A minibinder against a nuclear transport factor 2 family protein

The binder covers a mixed surface on its target, a nuclear transport factor 2 family protein from the Burkholderia cepacia complex. Helix, strands and loops all contribute to this patch, where tryptophans, prolines and glycines lie among acidic side chains and arginines.

The target sequence is: MDSQQQQDIDALVNQPHFTAEQRHKARLIMDVYRYVFLEKGQFDRSIPLFASRYIQHNPSLPDGIAGLRPWAEGEADRGARVKFYKLMVDHDLVFVHACVYRWPGDRGMAVADLFRLENGCVAEHWDVWQDVPERSANANTMF

The starting binder, 81 residues long, is: MSGLEELVSLMKYKSGRKWFKEEFGKDVHEKLLKAVTSSPEGLTEEALKAFLKSLSPADRKKFLRQFGGNLRDALKRIGMQ

The predicted pose of the binder on its target:
């Protein structure tokens, strides 16, 4: 993980309006991304961050953390990368808007991740995603 | 994103096709492209099975090392995990 990515993460975790509890929740979610995707071979460190009954709403993944490991390790083997753009905390919900780059030169996959926390752990996850198109009707990025 | 959908996206874009061709070679690239375009609904499990069977053992092993985790359920259903 490079210094720019760490700066981006720190900015998202340390937003000026966050309470200490909101900052803790934001850091917990960034640690999940760190151990699952950003740092190879660190998946075991993510395990205590998940609730024992982790509920998955992505139709391509099963409930529980066991299905997440082989998916995450395959992504890491291909050198997938993530850039984070938005993070919001509302009570026990954390929302993340990011871009996942699946292969070298990938334009990216825009992702909206929603997490529900319970007793200081990730208990539930939803996402939506789409490929970043080559052309846009406007002059803005999706981010 | 499912592993089947990821392979469709990989072959849809020039950067994905370029990377894959460099990584796996022209023959494997053409076989995957054919599999992905064999149905209007994307990559079917039947086409995935035929694609994997068409590869040399070495190419199949390399492909599954990089993509097998994302294809776990599909591979189980077609008996190739």

All structures and binding effects described here are computational predictions, and none comes from an experiment. Each mutant is made from the running best, initially the starting design, and compared with it.

The first mutant carries G69L in helix 5 of the binder, and the modelled interface deteriorates sharply. The original glycine only grazes target P70 and W71. The mutant cannot be placed reliably on the target, so its contacts are unknown, but a plausible inference is that leucine needs more room than the target helix leaves. Glycine stays.

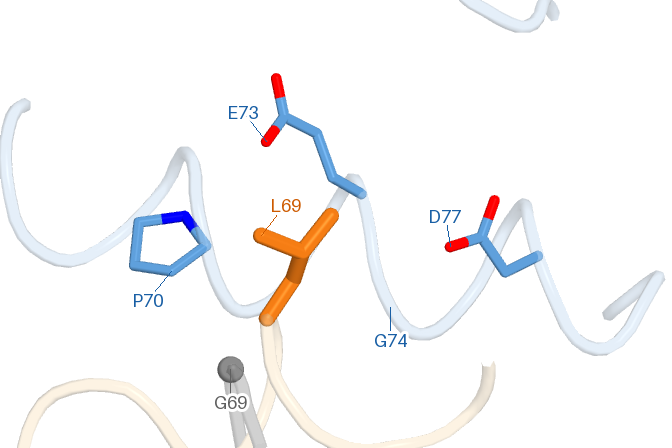
Binder G69L beside target P70, E73, G74 and D77, with the old side chain in gray, the new one in orange and target residues in blue. In every panel, a dashed line is a polar contact in that particular model; the description keeps to bonds found in a majority of the models.

Pairing M1Q at the binder's N terminus with S15Y in helix 2 is predicted to be very harmful. M1 normally rests against target R102, M109 and W129, while S15 hydrogen bonds to target W103 and the backbone of G105. No dependable binding arrangement emerges for the mutant. Tyrosine may be too large for the serine's niche, or glutamine a poor substitute for methionine; the pair does not separate these possibilities, and both mutations are dropped.

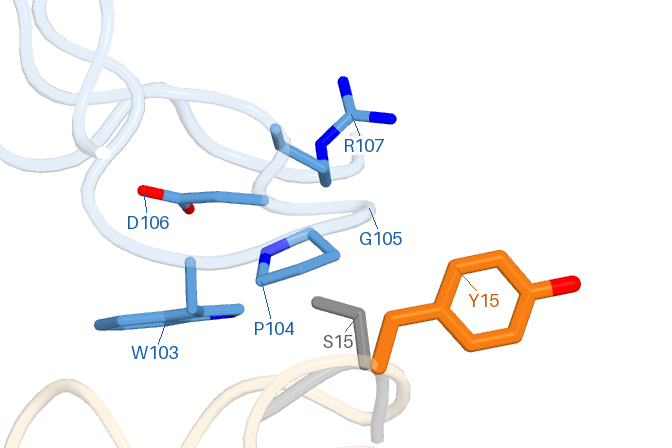
Binder S15Y, laid onto the earlier design's pose, beside the target loop from W103 to R107.

L10Q, in binder helix 1, is computed to be unfavorable. Leucine and glutamine both lie against target W103, but a polar amide is probably a poorer partner for the indole ring. Nearby, binder M1 gains a backbone hydrogen bond to target S60 but leaves M109, and binder E5 leaves target W129. Leucine is retained.

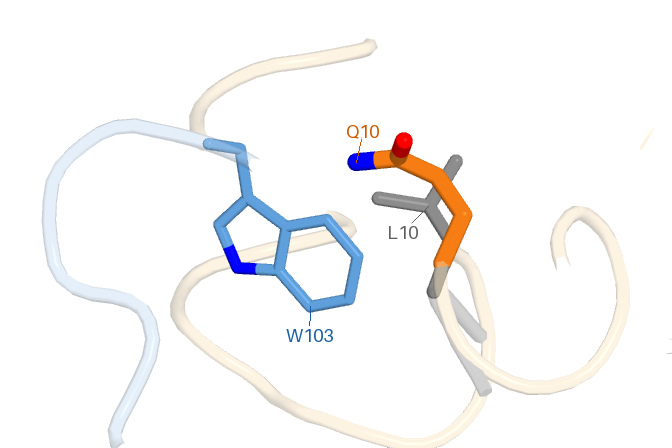
Binder L10Q next to target W103.

With D73E in binder helix 5, the modelled interface improves. Aspartate has no persistent partner on the target, whereas glutamate, longer by a methylene group, just reaches target P62. Since the charge is unchanged, reach may be what matters, although so faint a contact is a thin explanation. This mutant becomes the running best.

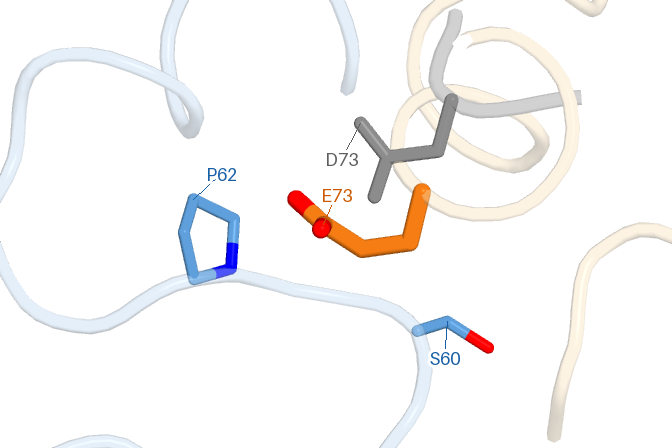
Binder D73E with target S60 and P62.

E73M, at the same position, is predicted to be harmless but brings no gain. A glancing contact with target P62 gives way to an equally light one with S60. The negative charge thus appears dispensable, and either longer side chain seems to serve better than aspartate. The running best keeps glutamate.

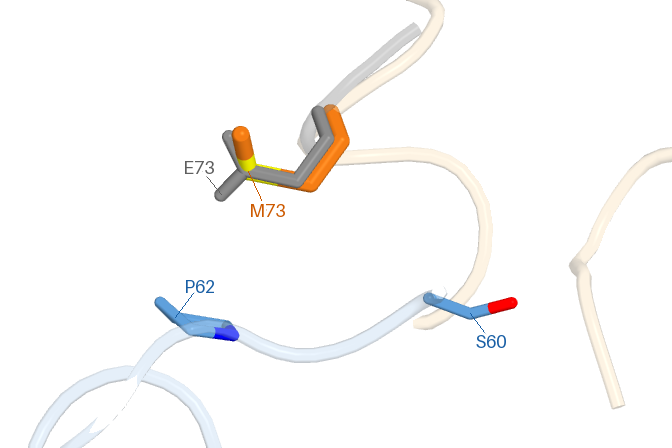
Binder E73M with target S60 and P62.

The helix 1 mutation S9E is computed to be strongly unfavorable. Binder S9 hydrogen bonds to target D131, and glutamate replaces that bond with a close approach of negative charges. Packing is also lost between binder M1 and E5 and target W129, and between binder Y13 and target D131. Repulsion probably unsettles this whole edge of the interface, and the mutation is discarded.

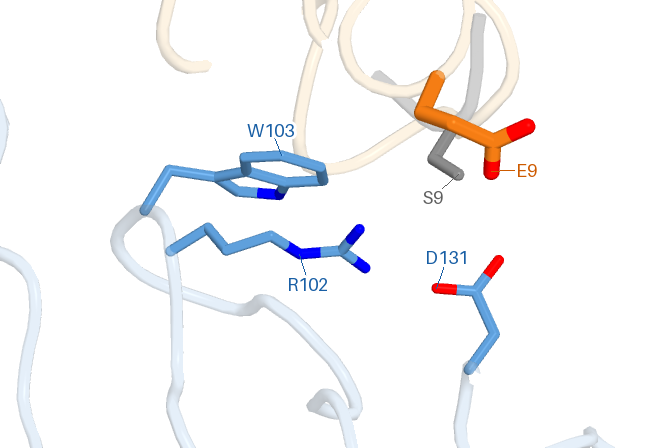
Binder S9E among target R102, W103 and D131.

G69I, in binder helix 5, makes the modelled interface deteriorate severely. Glycine lightly brushes target L61, P70 and W71. Isoleucine does press against W71, but the neighboring binder residue N70 loses its own contact with that tryptophan. As with leucine, the likely trouble is bulk where the helices approach closely, and glycine remains.

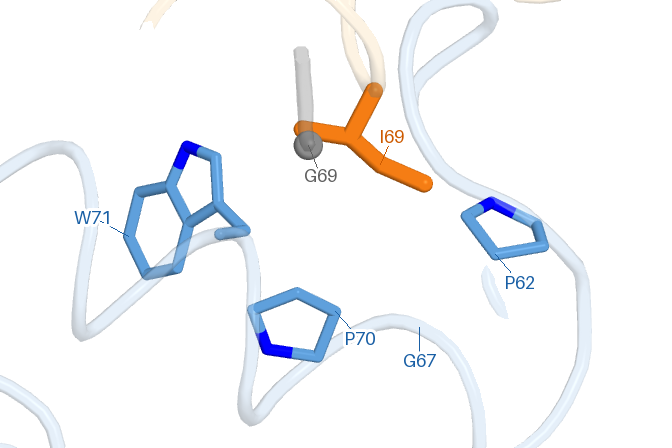
Binder G69I with target P62, G67, P70 and W71.

In binder helix 1, L10R is predicted to do great harm. Arginine preserves the contact with target W103 but brings a positive charge near target R78. Binder E6 loses its salt bridge to R78; it also escapes the like charge of target E75, to which binder N70 gains a hydrogen bond. Together with L10Q, this suggests that the site prefers a nonpolar side chain and that repulsion adds a further cost. The running best is unchanged.

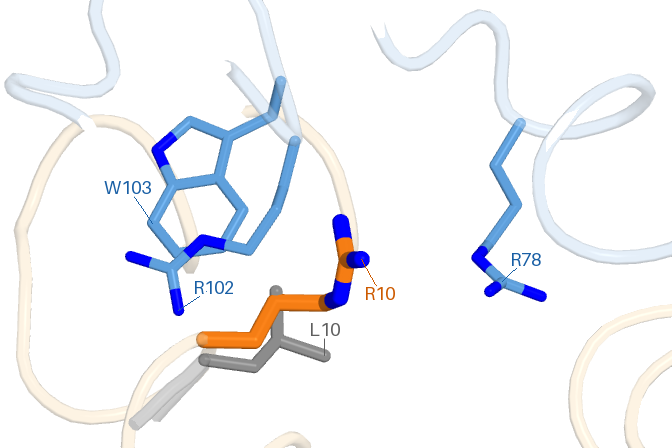
Binder L10R with target R78, R102 and W103.

The double mutant E5Q and S9A, both in binder helix 1, leaves the modelled interface about as good as before. Position 5 gives up its packing against target W129. Alanine at position 9 cannot hydrogen bond to target D131 and only skims R102, W103 and D131. Unless the mutations offset each other, neither lost contact is essential, which points to the introduced glutamate as the problem in S9E. Neither mutation is carried forward.

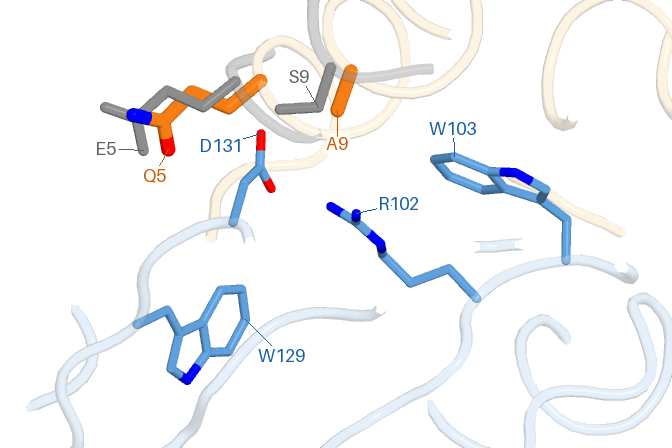
Binder S9A and E5Q with target R102, W103, W129 and D131.

Combining L10F in helix 1 with R65Q in helix 5 is computed to be highly unfavorable. In the running best, binder L10 lies against target W103 and binder R65 makes slight contact with target G74 and D77. The mutant has no trustworthy placement to inspect. A rigid phenyl ring might fit poorly beside W103, or the arginine's charge might be missed near D77, but neither mutation can be blamed alone. Both are set aside.

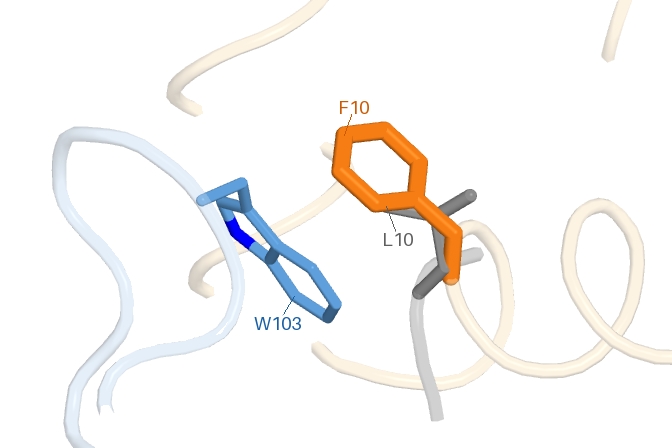
Binder L10F next to target W103.

G69S, in binder helix 5, is predicted to be harmful, though less so than leucine or isoleucine there. Where glycine merely brushes the target, serine packs against W71 and hydrogen bonds to its backbone, and binder Q66 and R72 gain contacts with target D77 and P62, respectively. Meanwhile binder M1, S2 and E5 lose their respective contacts with target M109, S60 and W129. Even a small side chain seems to shift the binder at the expense of its N terminus, so glycine is kept.

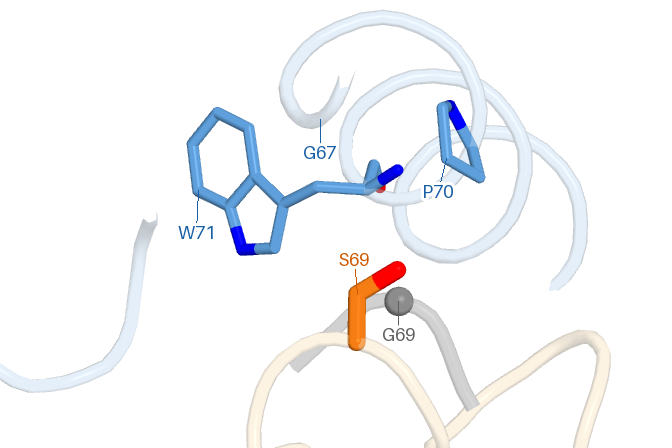
Binder G69S with target G67, P70 and W71.

When G16Y is introduced into binder helix 2, the modelled interface deteriorates drastically. G16 sits at the fringe of target W103, between binder S15 and W19, which both engage that tryptophan. The prediction settles on no credible complex for the mutant. A phenol ring presumably crowds this closely fitted spot, and the mutation is rejected.

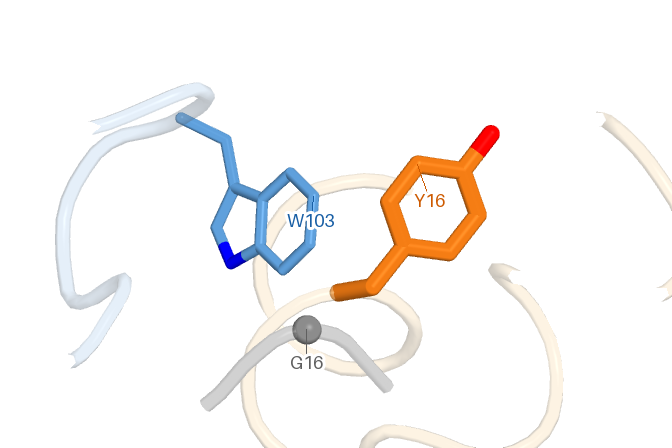
Binder G16Y next to target W103.

R72F, in binder helix 5, is computed to be favorable. Arginine lies against target G67, and phenylalanine covers both G67 and P62. A proline ring and the exposed backbone of a glycine offer a good seat for an aromatic face, which may explain the gain. Binder Q66 also settles against target D77, and binder E73 against target S60 and L61, although binder S2 loses its backbone hydrogen bond to S60 and binder E5 leaves target W129. The mutation joins D73E in the running best.

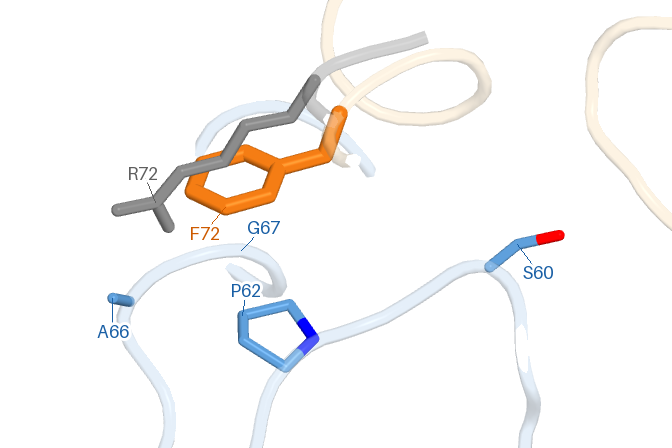
Binder R72F with target S60, P62, A66 and G67.

S9E, made in this new background, is again predicted to be very harmful. The hydrogen bond to target D131 once more becomes a meeting of like charges. Binder Y13 shifts its packing from target D131 to W103, binder M1 trades target M109 for a backbone hydrogen bond to S60, and binder F72 loses target G67. The change in helix 5 evidently does not offset the likely repulsion, and serine stays.

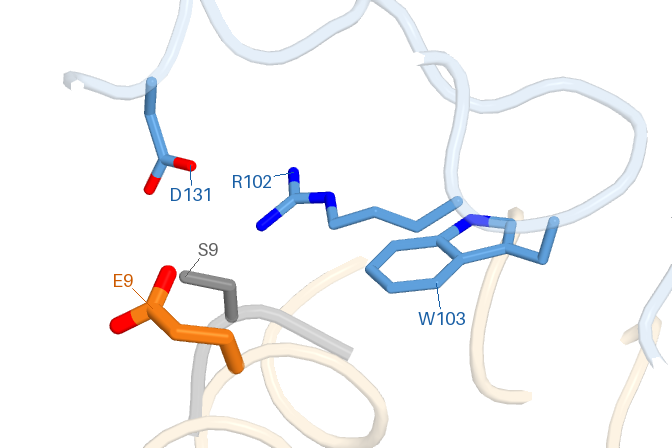
Binder S9E with target R102, W103 and D131.

The helix 5 mutation N70I is predicted to be helpful. The binder's asparagine touches target W71 and hydrogen bonds to target E75; isoleucine gives up the bond and keeps the tryptophan contact. Binder F72 now also reaches target P70, while binder M1 loses target M109. Nonpolar packing against the indole appears to be worth more here than a hydrogen bond for which water can compete. N70I is carried forward.

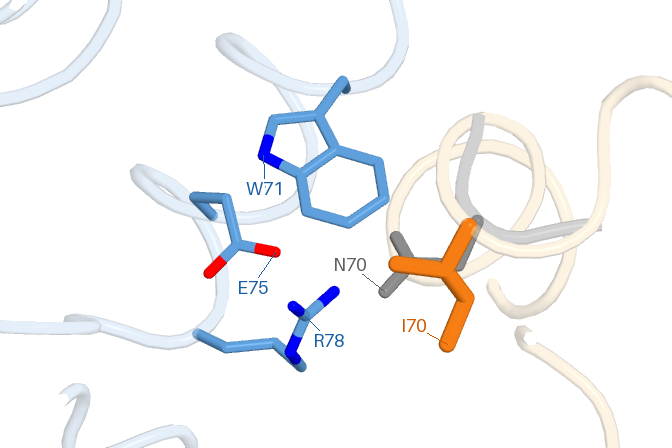
Binder N70I with target W71, E75 and R78.

With Y13Q in the loop after binder helix 1 and F24Y in helix 2, the modelled interface improves. Y13 packs against target D131 and hydrogen bonds to it. Glutamine instead lies against target W103 and R107, with hydrogen bonds to D106 and the backbone of R107, a role suited to an amide that can both donate and accept. Binder G3 loses a backbone hydrogen bond to target S60. Position 24 has no lasting target contact in either form, so Q13 is the likelier contributor, but it is not tested alone. Both mutations enter the running best.

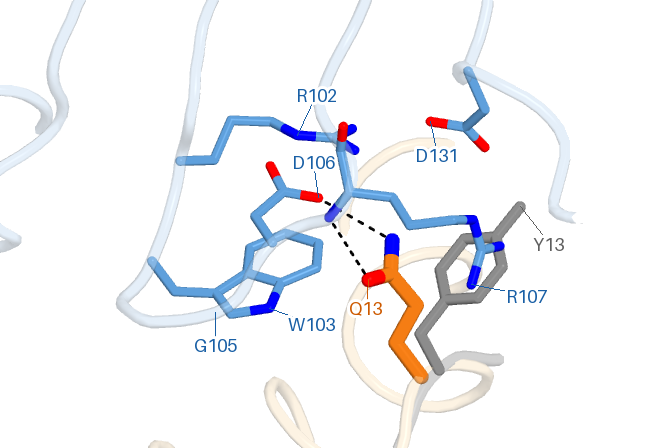
Binder Y13Q with target R102, W103, G105, D106, R107 and D131.

E6M, in binder helix 1, is computed to be roughly neutral. At this stage the glutamate touches target W129 and sits near the like charge of target E75, whereas methionine rests against target R102. Relief from repulsion may be balanced by the loss of the tryptophan contact. The running best retains E6.

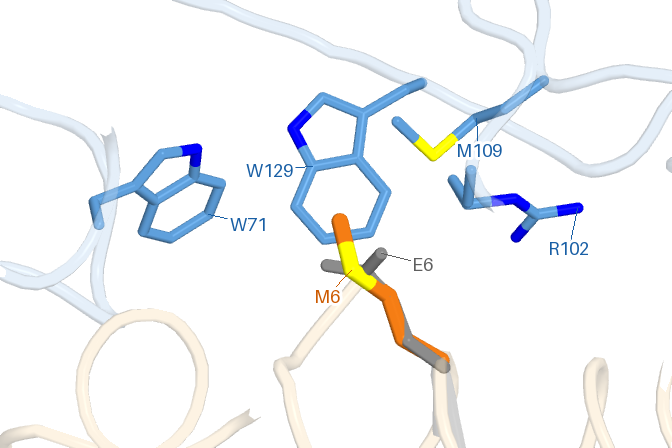
Binder E6M with target W71, R102, M109 and W129.

S2N, in the binder's N-terminal loop, makes little difference to the modelled interface. Serine grazes target S60, and asparagine grazes both S60 and W129. Such marginal contacts suggest that neither side chain contributes much, and the mutation is not adopted.

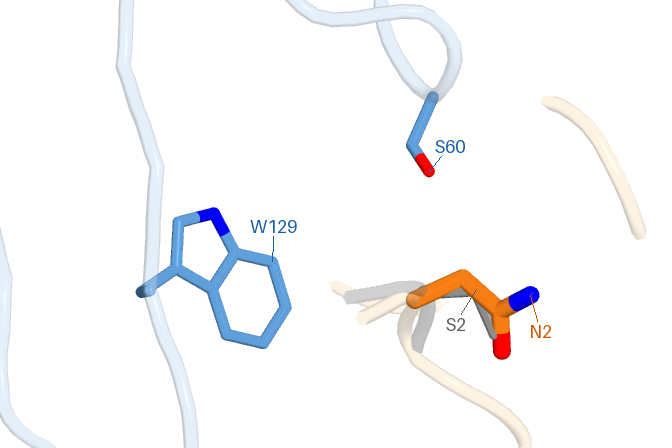
Binder S2N with target S60 and W129.

In the same loop, M1S is predicted to be harmless, without being helpful. Methionine spreads across target M109, W129, Q130 and D131. Serine keeps the W129 contact and adds a backbone hydrogen bond to target S60, while binder E5 returns to W129. The terminus seems able to rearrange and make up for a smaller side chain. The running best keeps methionine.

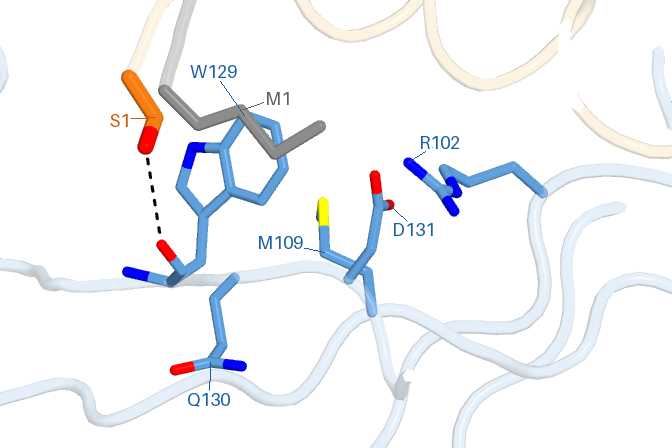
Binder M1S with target R102, M109, W129, Q130 and D131.

The best design overall carries Y13Q, F24Y, N70I, R72F and D73E. Its interface is modelled with confidence and is computed to be far more favorable than that of the starting design.

Its sequence is: MSGLEELVSLMKQKSGRKWFKEEYGKDVHEKLLKAVTSSPEGLTEEALKAFLKSLSPADRKKFLRQFGGILFEALKRIGMQ

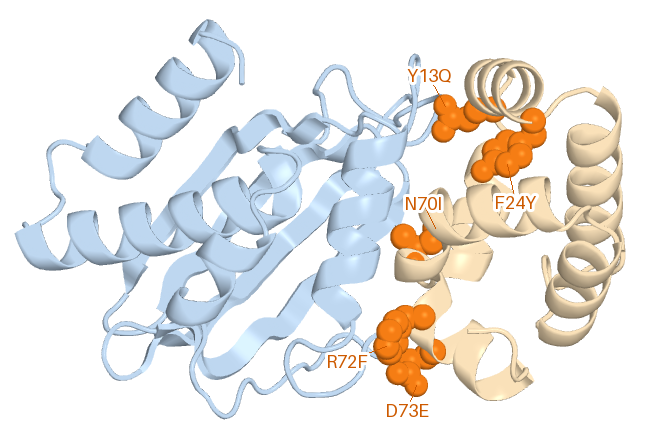
The whole final complex, with the target in pale blue, the binder in pale orange and the side chains that differ from the start as orange spheres.

On this target, the predictions favor a binder whose helix 5 fits closely and offers nonpolar surface: isoleucine at position 70 against target W71, an aromatic ring at 72 over target P62, G67 and P70, and a long side chain at 73, not necessarily charged, beside target S60 to P62. In the same helix, binder R65 forms a salt bridge with target D77, and Q66 and F67 lie against target R78, although none of these is varied alone.

The other center of the interface is the target loop around W103. Here the predictions favor leucine at binder position 10 and a small, uncharged residue at 9, facing target D131. The preferred design also has hydrogen-bonding glutamine at 13, introduced together with Y24, serine at 15, and the unvaried W19 against target R78, W103 and P104. Binder positions 1, 2, 5 and 6 appear more tolerant. The predictions argue against replacing glycine at 69, adding bulk at 16 and possibly 15, placing a polar or positive side chain at 10, and above all among the charge changes, setting like against like at target D131 or R78.